# Shaping a minibinder against a phospholipase C/D domain protein

An arginine stands on a helix of this target, about a turn from a tyrosine on one side and an isoleucine on the other. Arginine offers two kinds of surface, a positively charged tip and a hydrocarbon stem. This one belongs to a phospholipase C/D domain-containing protein from Peptoniphilaceae, and the sequence shown may be a single domain of it.

Target sequence: MIRHYKDESIKYISKEIVLLIHLFRYSKLEDLTKIQNNYFSRKIGIISHYLCDYTCYPHAYRKTYMGNMREHMLYESELNRYSATHEFEKLEFEMLKVSNDSNLTSIVEEYIEKIVSEYMYSEPSFSNDLNFGFLLAYKITSFIIEAIHSYNEEMSYQFI

Starting minibinder, 93 residues: EPKVTVTNVDGDGYSVSIEDDDIVISVSFSKDGIKVIAKKDGDDTPGELFIDDDFEEFFEDDEDFVEDFLELVDILMNASPEDKQAIADLLLN

Modelled complex:
Amino acid sequence: MIRHYKDESIKYISKEIVLLIHLFRYSKLEDLTKIQNNYFSRKIGIISHYLCDYTCYPHAYRKTYMGNMREHMLYESELNRYSATHEFEKLEFEMLKVSNDSNLTSIVEEYIEKIVSEYMYSEPSFSNDLNFGFLLAYKITSFIIEAIHSYNEEMSYQFI
Amino acid sequence: EPKVTVTNVDGDGYSVSIEDDDIVISVSFSKDGIKVIAKKDGDDTPGELFIDDDFEEFFEDDEDFVEDFLELVDILMNASPEDKQAIADLLLN
């Protein structure tokens, strides 16, 4: 709950993303047990929750909204109500490429920073909060899945 | 083969330590959440990462929390030596 602000949690979330990839890198995601699927899905949910907070106006602009908990909670309540009828717009953004770089955590962190920066240059609105949140969560989830699949293919080494 | 040790932490939590080669990866379960800890021979400071510290929002009950702990332990026990090294390096850097 605390530390859902980008500048306080982004290093932890980036490490969580990379850790999840390492935990499942040799698993076929289509063949997971029910318990493994529950664990994987729950971790994706936790990661996605943090990422969506990075594109939520009170969280993203924390430096300008210091100390106003009531207004923050009212904003989130209104946003939740708005989301019931929101029609999500697919935003265009480059995919994060899988890399064997030893700095994968930093690469993930920088990618998240890029999307959040695009959000912060956009006009504040409930619609932008939701669309950028979906974009960021979708891009990171897709990256995790593709990274796991890439490691599986790399380990096969069937180029004879 | 990895060496596995289970300890009680502060009377309210549990820790499972998995020793493989020059590393020890531990998973701790307590009321504060699930934590993964890595320690390597020659390093003075262990690396750690909290995994499930916001359990109220994502868990239906205490059994789901215990299931996550046990599944994480199982994944780490079955991880290759190479994967254990990569995980330890992640936590230590």

The starting design could not be placed reliably on the target. A script chose the replacements, and each trial was built on the running best and compared with it. Every structure, gain and loss described here was estimated by computation rather than measured.

Trial 1. Leucine in place of the binder's Ile51, with valine in place of Phe58, was computed to be unfavorable. The positions lay in a loop and the first helix, respectively. Neither design had a dependable pose, so contacts could not explain the difference, and the start remained the running best.

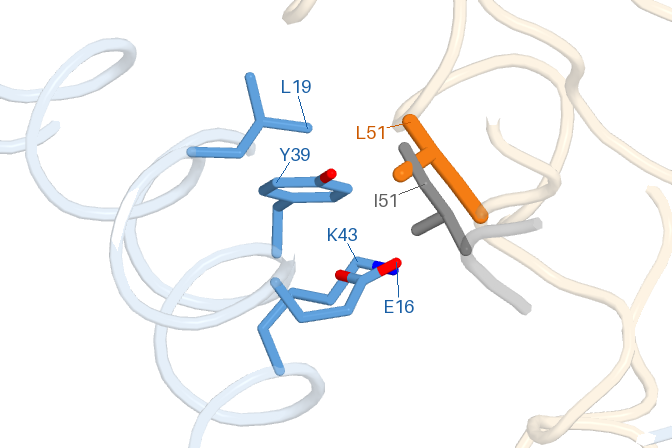
Leucine (orange) in place of Ile51 (gray), with target Glu16, Leu19, Tyr39 and Lys43 in blue. Only one of the repeated predictions is pictured each time, with dashes for its possible hydrogen bonds; the discussion ignores those that don't recur across predictions.

Trial 2. Leucine in place of Ile51, proline in place of Asp53 and glutamate in place of Phe55 were together computed to be strongly favorable. A defined pose emerged. In the first helix, Glu55 hydrogen-bonded to target His4 and lay against Ile46 and Tyr50, while Pro53 made no consistent contact. Leu51 only grazed the target. Glutamate can accept a hydrogen bond that phenylalanine cannot, but the gain belonged to the trio, and all three were carried forward.

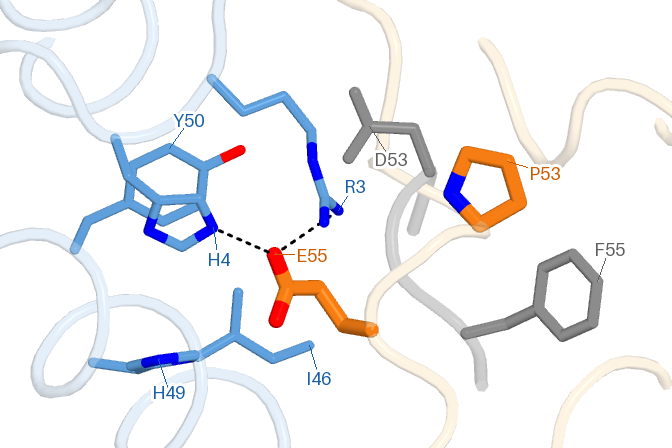
Glutamate in place of Phe55 and proline in place of Asp53, with target His4, Ile46 and Tyr50.

Trial 3. In the third helix, leucine in place of Ala86 and isoleucine in place of Leu90 were computed to be strongly unfavorable. Ala86 had brushed target His22 and Arg25, and Leu90 had rested on Lys15, Val18 and Leu19. The variant had no reliable pose, perhaps because added bulk or altered branching kept this helix from lying close.

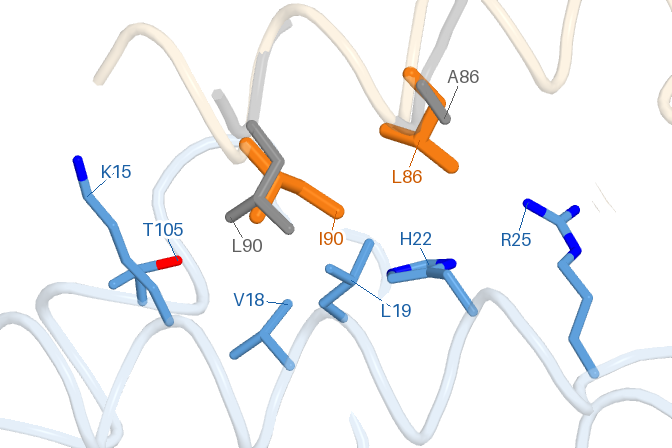
Isoleucine in place of Leu90 and leucine in place of Ala86, with target Val18, Leu19 and His22.

Trial 4. Leucine in place of Glu55, paired with proline in place of Glu67, was computed to be highly unfavorable. Glu55 had hydrogen-bonded to target His4, and Glu67 had skimmed Ile35 and Asn38. Leucine cannot make that bond, and proline tends to disrupt a helix, here the second, so either might explain why the pose became uncertain.

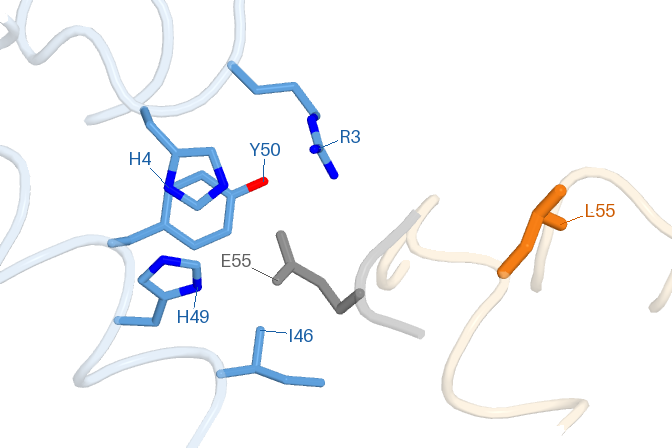
Leucine in place of Glu55, overlaid on the earlier pose, with target His4, Ile46 and Tyr50.

Trial 5. Glutamate in place of Asp64 was computed to be favorable and joined the running best. From the second helix, both acids lay against target Arg42 and formed a salt bridge with it. The contacts did not distinguish them, though the extra methylene may have let the charges meet with less strain.

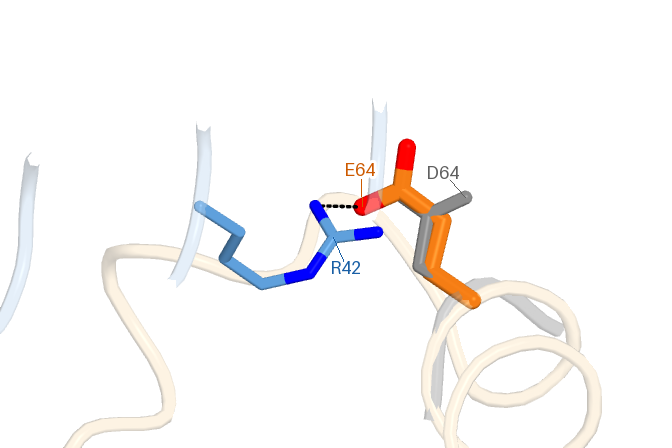
Glutamate in place of Asp64, beside target Arg42.

Trial 6. Putting leucine in place of Phe58 and lysine in place of Glu71 was computed to be strongly unfavorable. Phe58 had nestled against target Arg42, Gly45, Ile46 and His49, with a backbone hydrogen bond to Arg42. Glu71, in the second helix, had leaned on target Ile35, Gln36 and Tyr39. No convincing pose remained, possibly through loss of the broad ring or the arrival of positive charge near the arginine.

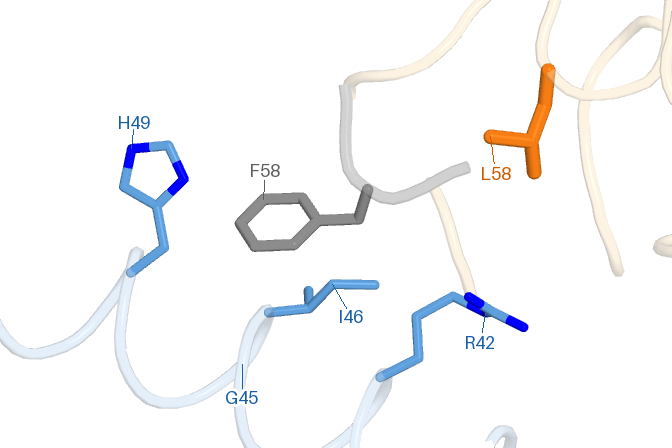
Leucine in place of Phe58, overlaid on the earlier pose, with target Arg42, Gly45, Ile46 and His49.

Trial 7. Valine in place of Leu51 was computed to be unfavorable. Leucine had lightly touched target Tyr12, Glu16, Leu19, Tyr39 and Lys43, whereas valine reached only Tyr12 and Lys43. The binder's Asp52 lost backbone hydrogen bonds to target Tyr12 and Glu16, although its Glu55 and Leu90 gained packing. A shorter side chain that branches near the backbone may have suited the loop less well.

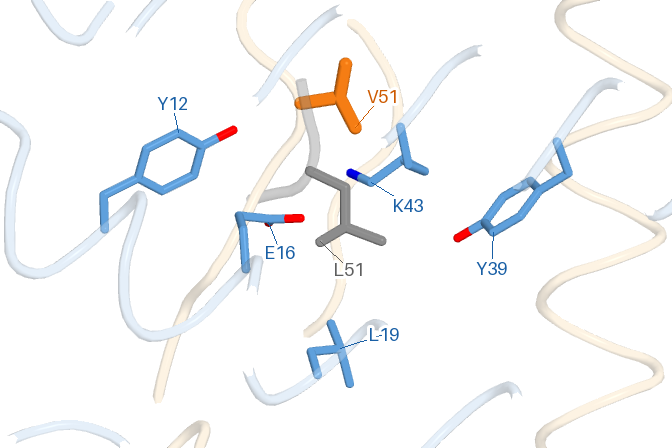
Valine in place of Leu51, with target Tyr12, Glu16, Leu19, Tyr39 and Lys43.

Trial 8. Phenylalanine in place of Leu49, methionine in place of Asp68 and glutamine in place of Glu71 were computed to be highly unfavorable. Leu49, on the fifth strand, had fitted against target Tyr12, Lys15 and Glu16. Both acids had touched target Tyr39, and Asp68 had formed a salt bridge with Arg42. Crowding at the strand or the loss of negative charge could have left the variant without a trustworthy placement.

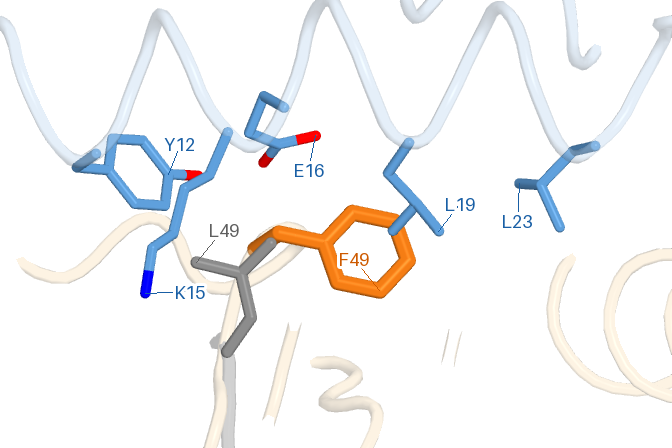
Phenylalanine in place of Leu49, overlaid on the earlier pose, with target Tyr12, Lys15 and Glu16.

Trial 9. Aspartate in place of Glu64 and phenylalanine in place of Leu72 were computed to be strongly unfavorable. These second-helix residues had met target Arg42 and Leu23, respectively, and the pose was now unresolved. Because aspartate at 64 had supported a pose before, suspicion fell on the phenylalanine, whose ring may have been too large beside Leu23.

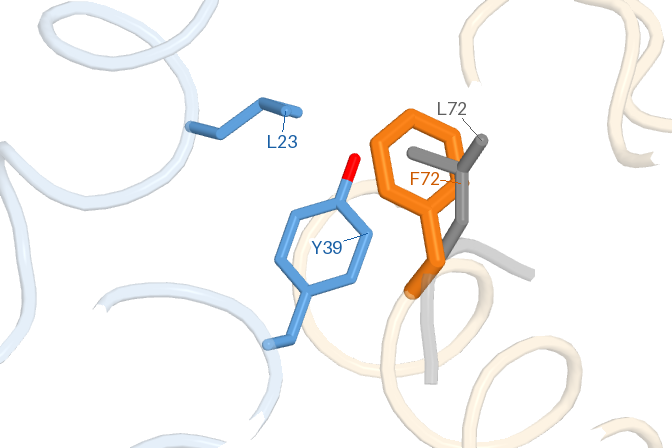
Phenylalanine in place of Leu72, with target Leu23 and Tyr39.

Trial 10. Aspartate in place of Glu64, this time with glutamine in place of Glu71, was computed to be unfavorable. Asp64 kept the salt bridge to target Arg42, while Gln71 held Ile35 and Tyr39 but lost Gln36. The binder's Asp52 again lost its backbone hydrogen bonds. Undoing trial 5 could account for the decline, leaving glutamine's own effect unclear.

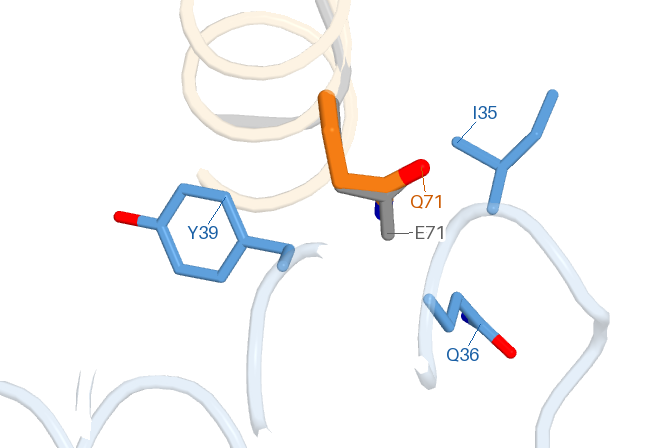
Glutamine in place of Glu71, with target Ile35, Gln36 and Tyr39.

Trial 11. The combination of glutamate in place of Phe50, lysine in place of Val66 and glutamate in place of Asp68 was computed to be unfavorable. Strand position 50 lost its backbone hydrogen bond to target Tyr12, and position 66 had no lasting contact either way. Glu68 paired with both target Arg42 and Lys43, and Glu71 gained a salt bridge to Arg42. However, the binder's Glu55 and Phe58 lost their hydrogen bonds, and the added charge pairs apparently did not compensate.

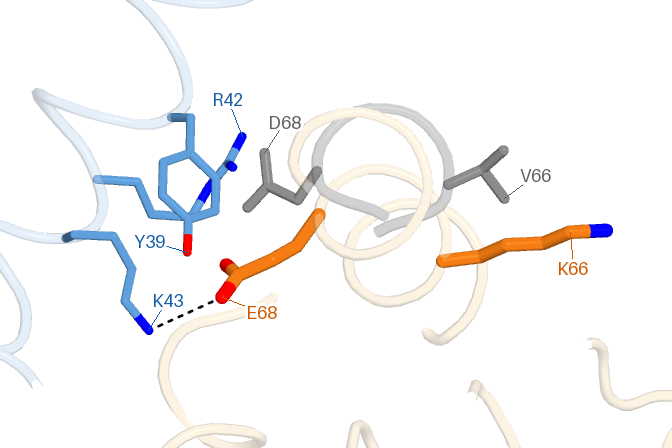
Glutamate in place of Asp68 and lysine in place of Val66, with target Tyr39, Arg42 and Lys43.

Trial 12. Glutamine in place of Glu1 and proline in place of Phe50 were computed to be favorable, and both were kept. Position 1 made no regular contact. Pro50 preserved the backbone hydrogen bond to target Tyr12, so that bond needed no aromatic ring. The binder's Leu49 gained target Leu19, and Asp52 traded its backbone bonds and its closeness to the like-charged target Glu16 for a salt bridge with Arg3. Proline may have stiffened this segment usefully, but it was not tested alone.

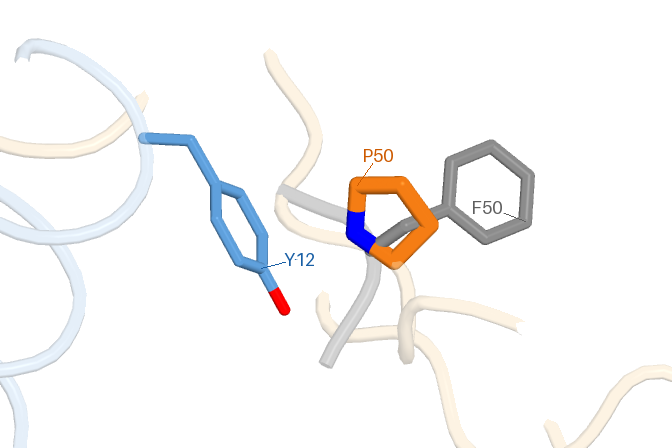
Proline in place of Phe50, beside target Tyr12.

Trial 13. Glycine in place of Asp52 and tryptophan in place of Leu90 were computed to be strongly unfavorable. The pose shifted. In the loop, glycine gave up the salt bridge to target Arg3 and a hydrogen bond to Tyr50, making a backbone bond to Tyr12 instead. Trp90 kept target Val18 and Leu19 but exchanged Lys15 for His22, and the binder's Leu49 and Pro50 lost contacts with Tyr12. The bulky ring, the more flexible loop or both may have displaced the binder.

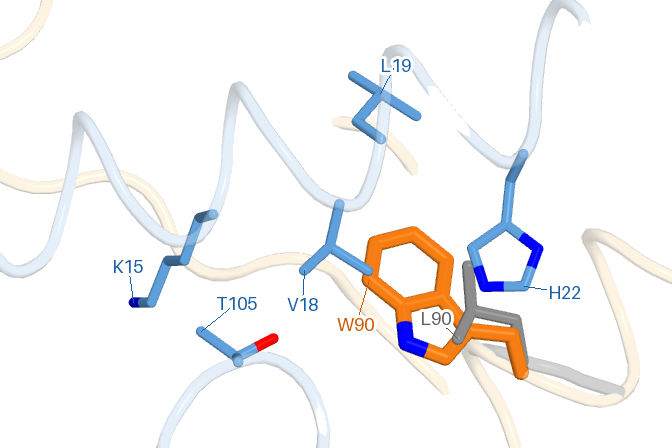
Tryptophan in place of Leu90, with the old binder overlaid on the new pose near target Lys15, Val18, Leu19 and His22.

Trial 14. On its own, aspartate in place of Pro53 was computed to be highly unfavorable. Proline had only grazed target Arg3, yet without it the binder could not be placed with confidence. So faint a contact hardly explained the result. More likely, proline's restricted backbone helped set the start of the first helix.

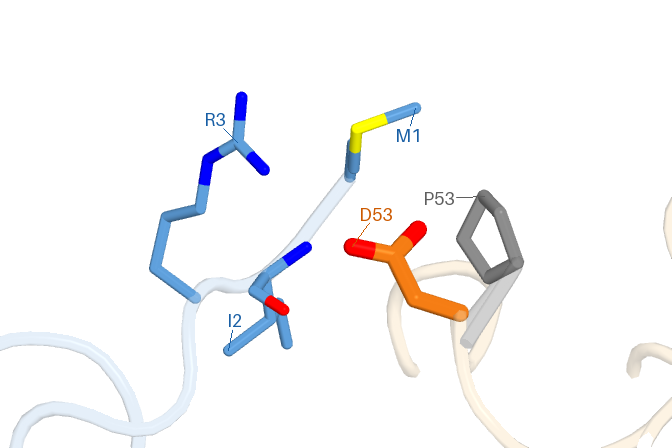
Aspartate in place of Pro53, with target Met1, Ile2 and Arg3.

Trial 15. Aspartate in place of Leu51 was computed to be strongly unfavorable. By now leucine merely brushed target Tyr12, but the replacement left no dependable pose. Together with the valine result, this suggested that the loop benefited from leucine's length and nonpolar character, perhaps to hold its own shape.

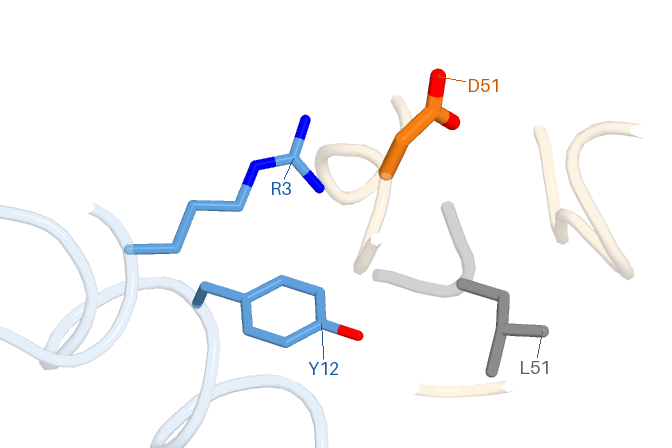
Aspartate in place of Leu51, overlaid on the earlier pose, with target Arg3 and Tyr12.

Trial 16. With methionine in place of Phe59 and aspartate in place of Glu67, the change was computed to be highly unfavorable. Phe59 had pressed against target Arg42 from a loop, while Glu67 had just reached Ile35. The pose became uncertain. Losing a flat ring beside the arginine was one plausible cause, and aspartate's weaker tendency to form helices was another.

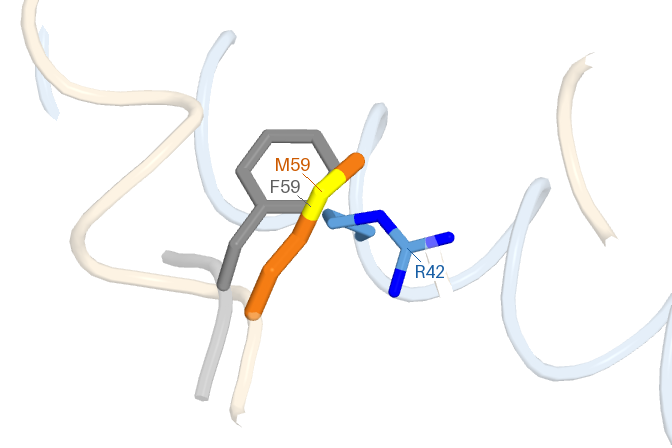
Methionine in place of Phe59, beside target Arg42.

Trial 17. Aspartate in place of Glu82 and valine in place of Asp83, both in the third helix, were computed to be favorable and were kept. Glu82 had made no steady contact, but Asp82 lay against target Tyr26 and hydrogen-bonded to it. Val83 retained the packing against target Arg25 and Tyr26 without the former salt bridge to Arg25. The binder's Asp52 also lost its bridge to target Arg3. A closer fit around Tyr26 may have outweighed both losses.

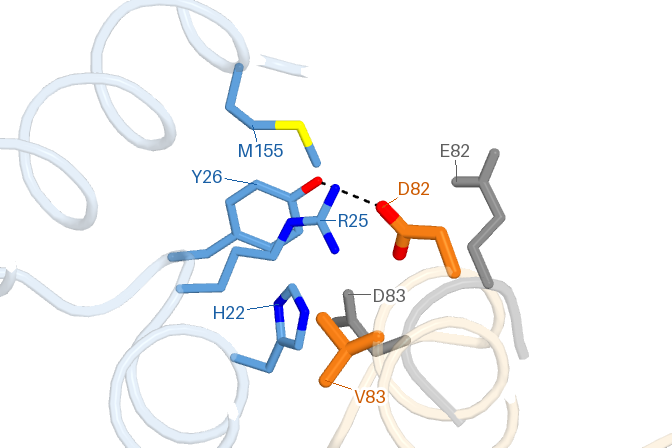
Valine in place of Asp83 and aspartate in place of Glu82, with target His22, Arg25 and Tyr26.

The design from trial 17 was the best overall, computed to be far more favorable than the start and with a confidently predicted interface. It carried the replacements Gln1, Pro50, Leu51, Pro53, Glu55, Glu64, Asp82 and Val83.

Final sequence: QPKVTVTNVDGDGYSVSIEDDDIVISVSFSKDGIKVIAKKDGDDTPGELPLDPDEEEFFEDDEEFVEDFLELVDILMNASPDVKQAIADLLLN

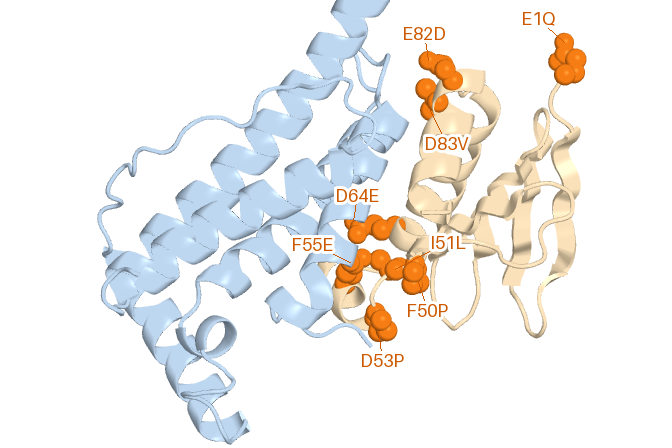
The final complex, with the target in pale blue, the binder in pale orange and side chains that differ from the start as orange spheres.

The predictions favored a binder that served both sides of target Arg42's chemistry, with the acids Glu64 and Asp68 pairing with its charge and the rings of Phe58 and Phe59 packed against it. On either side, the binder's Glu55 met target Ile46, and Glu71 covered Ile35, Gln36 and Tyr39.

They also favored modestly sized nonpolar side chains along the target stretch from Tyr12 to Tyr26, supplied by the binder's Leu49, Leu72, Ile75, Leu76, Val83, Ala86, Ile87 and Leu90. Hydrogen bonds secured both ends, through the backbone at Pro50 and Asp52 to target Tyr12, and from Asp82 to target Tyr26. Leucine at binder position 51 and proline at 53 were preferred despite having little contact.

The clearest things to avoid, each tested alone, were valine or aspartate at binder position 51 and aspartate at 53 or 64. Larger side chains at 49, 72, 86 or 90, removal of the rings at 58 or 59, and loss of the acids at 55, 68 or 71 were also disfavored, though only in combination with other replacements. Extra salt bridges were no guarantee of better predicted binding, and the predictions appeared to favor a close fit and a well-set backbone at least as much.